# Fitting a helical minibinder to FlgN

The helices of FlgN from Butyrivibrio pose a mixed chemical problem. Hydrophobic side chains lie among charged ones, so a binder has to cover nonpolar surface while leaving nearby charges with either water or a partner. Here, variants of a 64-residue, two-helix minibinder were ranked against that surface. All structures and binding outcomes were model predictions, and experiments might show something different.

Target sequence: MLTSSLDMLEESLVKKIDILTRIEDENEKQREVLSSMDEEREAEFDATIDKKTELIDQLGLLDDGFQSLFDRVKEEIGANKDQYKEQIKRMQKLIEEITGKSASIEASEHRNKRLAEQYFSSIRQKMAQGKRSSAVAFNYYQTMTNFKDIPPQFLDNKN

Starting binder sequence: MDEEGKELVKGLFDLGVEIATELIENGDDSPEEIEMVEILFRSSKRFYRYFKAAGRFNFLFHNN

Backbone model:
Amino acid sequence: MLTSSLDMLEESLVKKIDILTRIEDENEKQREVLSSMDEEREAEFDATIDKKTELIDQLGLLDDGFQSLFDRVKEEIGANKDQYKEQIKRMQKLIEEITGKSASIEASEHRNKRLAEQYFSSIRQKMAQGKRSSAVAFNYYQTMTNFKDIPPQFLDNKN
Amino acid sequence: MDEEGKELVKGLFDLGVEIATELIENGDDSPEEIEMVEILFRSSKRFYRYFKAAGRFNFLFHNN
Repeated sequence: MLTSSLDMLEESLVKKIDILTRIEDENEKQREVLSSMDEEREAEFDATIDKKTELIDQLGLLDDGFQSLFDRVKEEIGANKDQYKEQIKRMQKLIEEITGKSASIEASEHRNKRLAEQYFSSIRQKMAQGKRSSAVAFNYYQTMTNFKDIPPQFLDNKN
Repeated sequence: MDEEGKELVKGLFDLGVEIATELIENGDDSPEEIEMVEILFRSSKRFYRYFKAAGRFNFLFHNN
């Protein structure tokens, strides 16, 4: 079976739409968890971070090959745009959808950042108040092992 | 990762270290206060990962 560069580009655009749709879904889950300020939903929030990280990795790999594939498509079309007119129209609609989903994701990322900052601030205030009413014990040497998962620049940042 | 995210994550981590240090110095082993430090370290790790991923999403708008 012969596969043209146009077919490969269209398939790549469809894959990108799928990835963006799944990111939109995860951002909605994040909004719900962050809006509830419910500490029992921490596992749900962690899962959205993991899934979005995976989706970002997939998107990066897809985008890495995109310009090269686009250049090959331009060569294959050459002066024969009429021959590929219907496929070009389909891809134009796919690109328009990608643009719309990208704008939607930007908006939801901005909203979720504000919600995360609010939730984060409320945790910090709550724990600082609890600190004043009591002191916390010695066993936290084991909690400090999570210290190794934080990048050194937070710990040794001289700037 | 943006500067606001770095400051928020560092704030949680520093508060956890402060509380843990006081507990060690005072010999206090209250289960409630131990849980507070655990929550603070877990939250700082969680929000570090969140803000790191969010910074990578800005990249999406440069590759359309």

Each mutant was made from the working design, meaning the best so far, and compared with it. Mutations always refer to the binder.

## I24N

The I24N mutant was predicted to bind no differently from the starting design. In helix 1, I24 had rested against target F138, whereas the polar asparagine found no steady partner. The pose shifted, and binder Y48 left target P151 and F154. These contacts appeared dispensable, but without a gain the mutation was not kept.

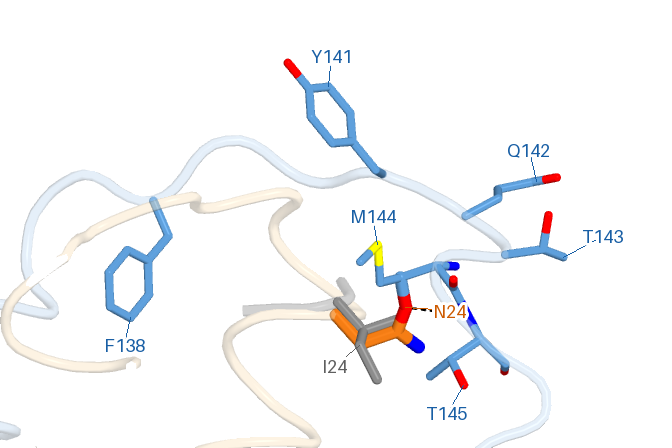
I24N near target F138, Y141 and M144, with the old side chain gray, the new one orange and target residues blue. Throughout, dashed lines are the polar contacts of just the one model drawn; the discussion ignores those that don't recur across predictions.

## K6Y

K6Y left an equally good binder in the prediction. The helix 1 lysine had lain against target F154, but tyrosine made no lasting contact despite its aromatic ring. Binder V9 and F51 gained target F120, while binder Y48 and L60 lost target F154 and L59, respectively. These changes may have offset one another, and K6 stayed.

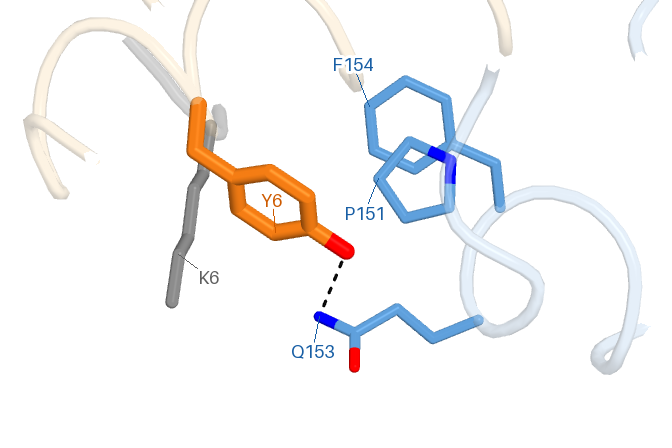
K6Y beside target P151, Q153 and F154.

## I34V

Against the working design, I34V likely tied on predicted binding. I34, in helix 2, had touched target V136 and Y140, and the shorter valine held neither. In the shifted pose, binder H62 hydrogen-bonded to target E106, while binder F47 and Y48 lost target F120 and P151, respectively. I34 was retained.

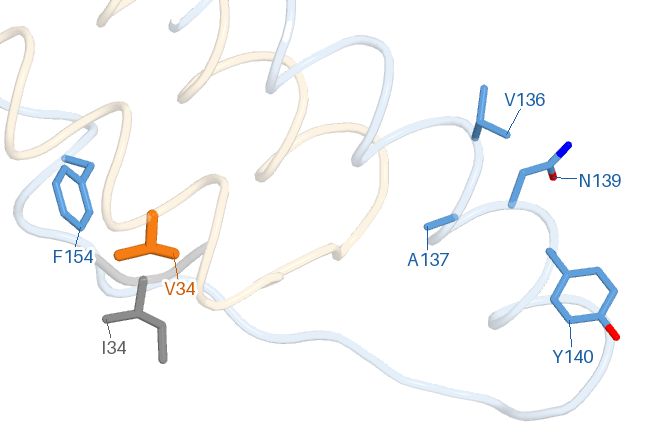
I34V with target V136, A137 and Y140.

## F61R

Modelled binding after F61R remained comparable. Near the end of helix 2, ring packing against target S102 gave way to a salt bridge with target E106, and binder I39 lost target M127. Arginine's charge pairing may have compensated for the missing ring. The working design kept F61.

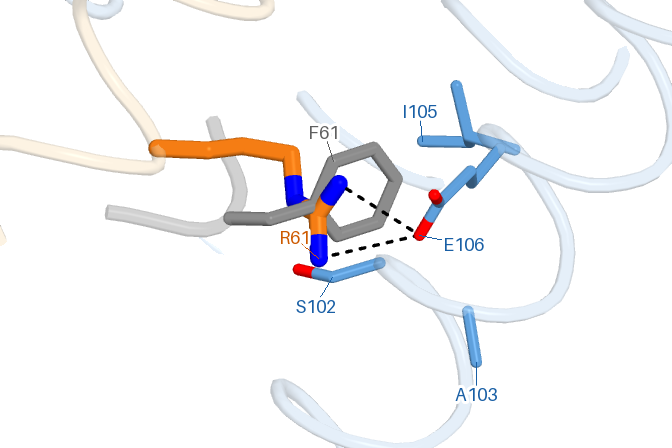
F61R beside target S102, I105 and E106.

## F13K

The F13K mutant was a weaker predicted binder than the working design and was dropped. In helix 1, F13 had nestled against target F147, I150 and L155. A charge would plausibly be unwelcome among these nonpolar groups, but the mutant could not be placed reliably on the target, so its contacts remained unknown.

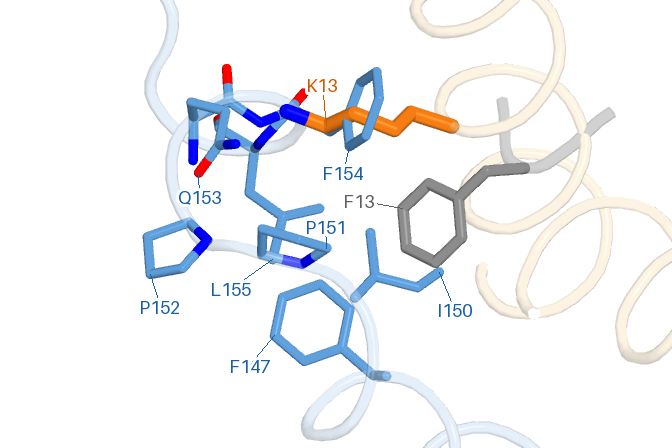
F13K laid onto the earlier design's pose, with target F147, I150 and L155.

## F13Y

F13Y left predicted affinity about where it was. Tyrosine kept only target I150 among the old ring's partners, while binder N64 gained target D63. Taken with the lysine result, this suggested that position 13 accepted an uncharged aromatic side chain more readily than a charged one. F13 stayed.

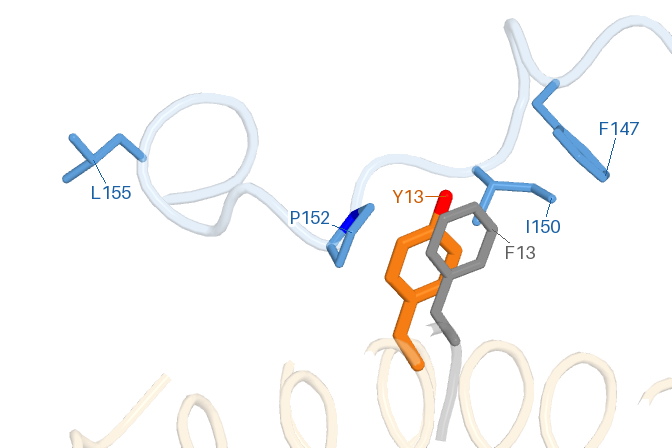
F13Y with target F147, I150 and L155.

## L23M

L23M likely matched the working design in computed binding. The helix 1 leucine had touched target A137, but the more flexible methionine settled on no partner, and binder F47 lost target F120. Neither loss appeared costly, and the mutation was set aside.

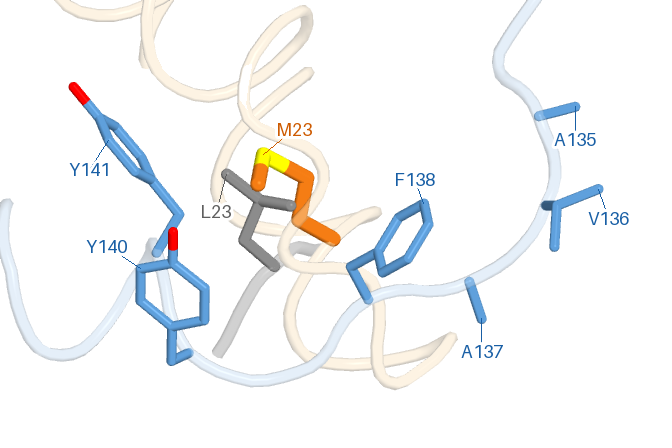
L23M near target V136, A137 and F138.

## S44T

Predicted binding stayed comparable after S44T. Neither serine nor threonine at this helix 2 position engaged the target steadily, so the added methyl group supplied no packing against it. The pose nevertheless moved, separating binder M36 from target G130 and binder Y48 from target P151. S44 remained.

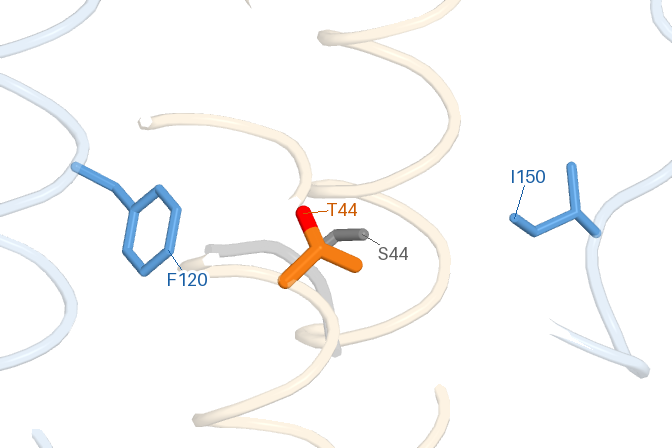
S44T with target F120 and I150.

## L8M

The L8M mutant was on a par with the working design in modelled binding. Like leucine, methionine at this helix 1 position lay against target E117 and F120, consistent with one hydrophobic chain standing in for another. As the pose shifted, binder F61 gained target I105 and binder Y48 lost target P151. L8 was kept.

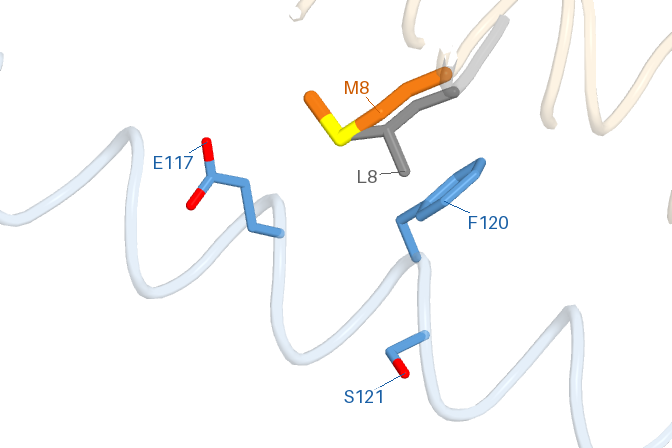
L8M beside target E117, F120 and S121.

## I19D

I19D produced an equally good predicted binder. I19, in helix 1, had only grazed target M127 and K131. In a shifted pose, aspartate formed a salt bridge with target R124 and both hydrogen-bonded to and packed against target Y140. Binder S43 and Y50 also gained packing.

However, binder E22 lost its salt bridge to target K131, and binder M36 and Y48 lost contacts. Those losses, along with the cost of stripping water from a carboxylate, may have cancelled the gains. I19 stayed.

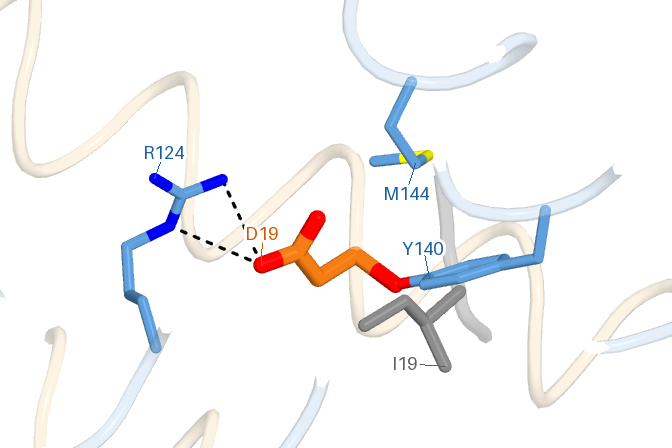
I19D with target R124, Y140 and M144, the old binder laid onto the new pose.

## F57L

Against the working design, F57L won on predicted binding by a large margin. In helix 2, F57 had packed against target I23 and I56. Leucine kept both and also reached target E109. The pose shifted, bringing binder F61 against target I105 and binder N64 against target D63, while binder Y48 left target P151.

A smaller, branched side chain may have fitted between the target's helices better than a flat ring, letting neighboring residues settle too. This mutant became the working design.

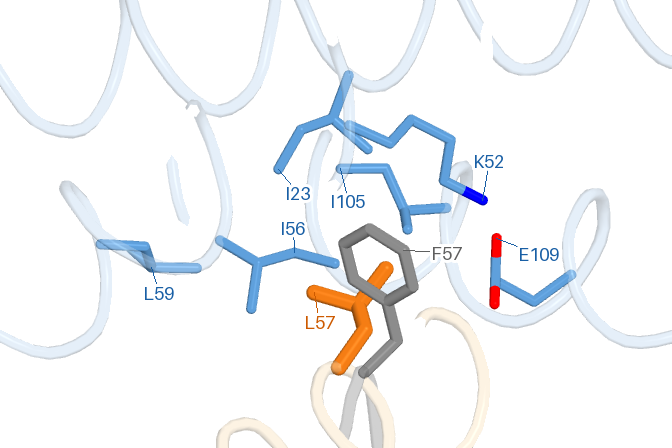
F57L among target I23, I56, I105 and E109.

## L8I

Computed binding after L8I remained comparable to that of the F57L design. Isoleucine preserved leucine's contacts with target E117 and F120 and added target A116. With a shift in pose, binder F47 gained target L34 and F45, and binder Y48 regained target P151. The extra contacts brought no clear benefit, and L8I was not carried forward.

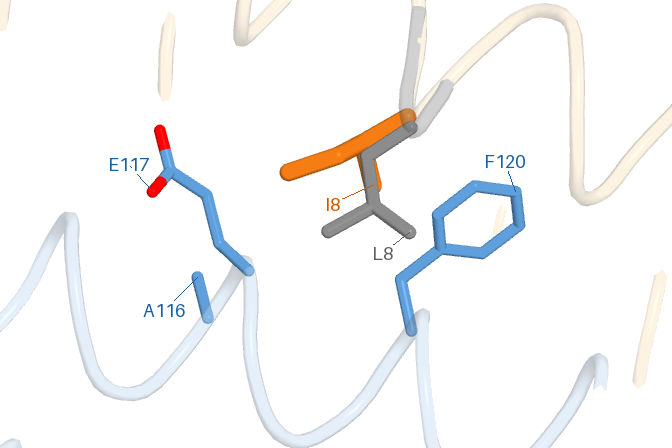
L8I with target A116, E117 and F120, the old binder laid onto the new pose.

## F61A

The F61A mutant was predicted to bind more weakly than the working design. By now, F61 lay against target L20, S102, I105 and E106, and alanine held none of them. The pose moved and binder N64 lost target D63, although binder F47 gained target L34 and F45.

Since arginine had been tolerated before F57L, the position seemed to need reach, though not necessarily a ring. F61 was retained.

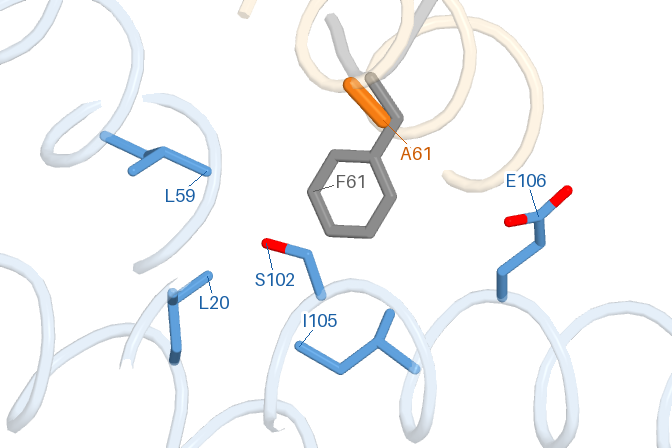
F61A among target L20, S102, I105 and E106.

## F47A

F47A made the design a stronger predicted binder. In helix 2, F47 had contacted target A116 and F120, and alanine kept only F120. Elsewhere, binder L8, L12 and F51 gained target S121, I123 and F120, respectively. Binder Y50 lost target Q30, and binder N64 lost its packing and hydrogen bond with target D63.

Removing the ring may have relieved crowding and allowed side chains from both binder helices to reach the target. F47A joined F57L in the working design.

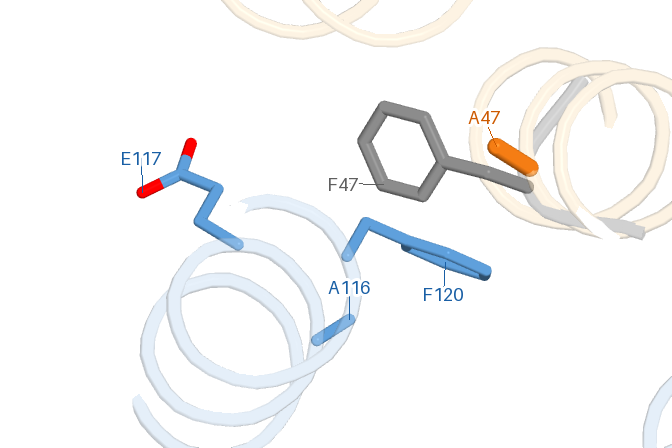
F47A beside target A116, E117 and F120.

## M36N

M36N likely tied with the working design in the predictions. The helix 2 methionine had stretched across target M127, G130 and K131, whereas the shorter, polar asparagine touched only M127. In the shifted pose, binder I39 also met target M127, perhaps making up the difference. M36 stayed.

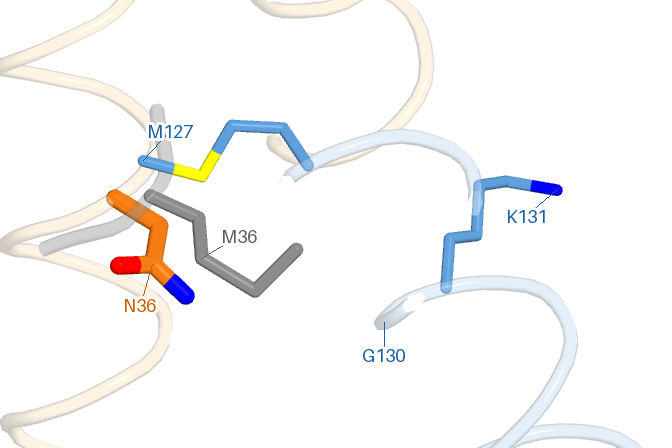
M36N with target M127, G130 and K131.

## L60V

Expected binding was little changed after L60V. Near the end of helix 2, leucine had covered target L59 and G60, and the shorter valine kept only L59. Binder F61 picked up target L59 and binder N64 met target D63, possibly compensating. The mutation was not kept.

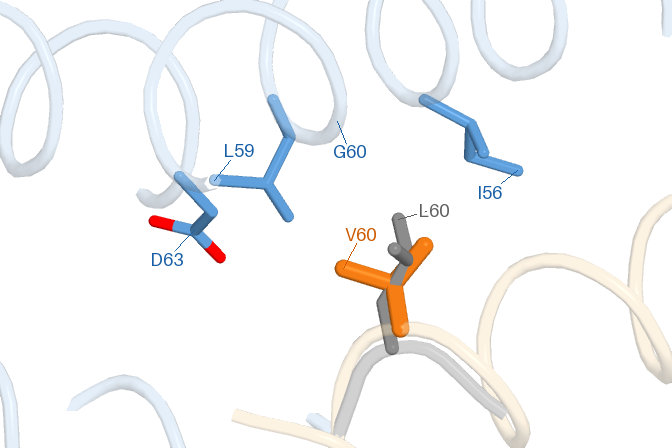
L60V near target I56, L59, G60 and D63.

## The resulting design

The best design overall carried F47A and F57L, and its predicted binding was far better than that of the start.

Final binder sequence: MDEEGKELVKGLFDLGVEIATELIENGDDSPEEIEMVEILFRSSKRAYRYFKAAGRLNFLFHNN

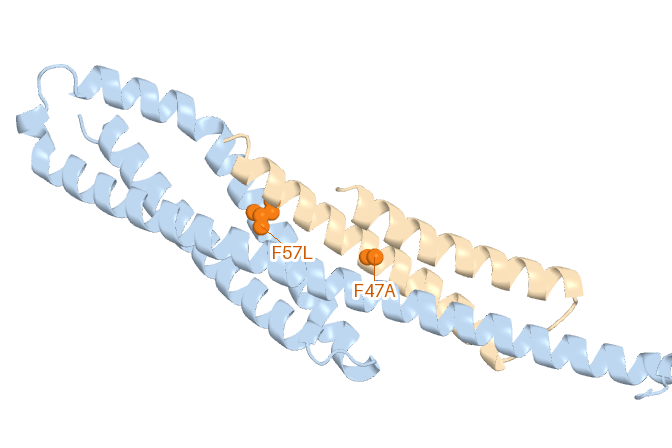
The whole final complex, with the target pale blue, the binder pale orange and the side chains changed by F47A and F57L as orange spheres.

## What this target wants from a binder

The predictions favored nonpolar side chains sized to their sites along binder helix 2. Leucine suited position 57, against target I23, I56 and E109, and alanine suited position 47, beside target F120. Position 61 favored a large side chain able to reach the target around S102 to E106.

In the confidently modelled final interface, binder L8, L12, L15, L40 and F51 covered the target helix from E117 to A128, and binder Y50 lay against target F45, I49, K113 and A116. Complementary charges accompanied this packing. Binder R42, R46, R49 and R56 paired with target E42, D46, D50 and D57, binder E18 and E22 with target K131, and binder D2 with target K113. Of these binder positions, only 8 was varied, accepting methionine or isoleucine, so the roles of the others were inferred from structure alone.

Contacts with the target's C-terminal stretch, from V136 onward, could often be lost without predicted cost and were absent from the final interface. Even so, the predictions favored an aromatic residue over lysine at binder position 13. They also argued against phenylalanine at 47 or 57, and against trimming position 61 to alanine.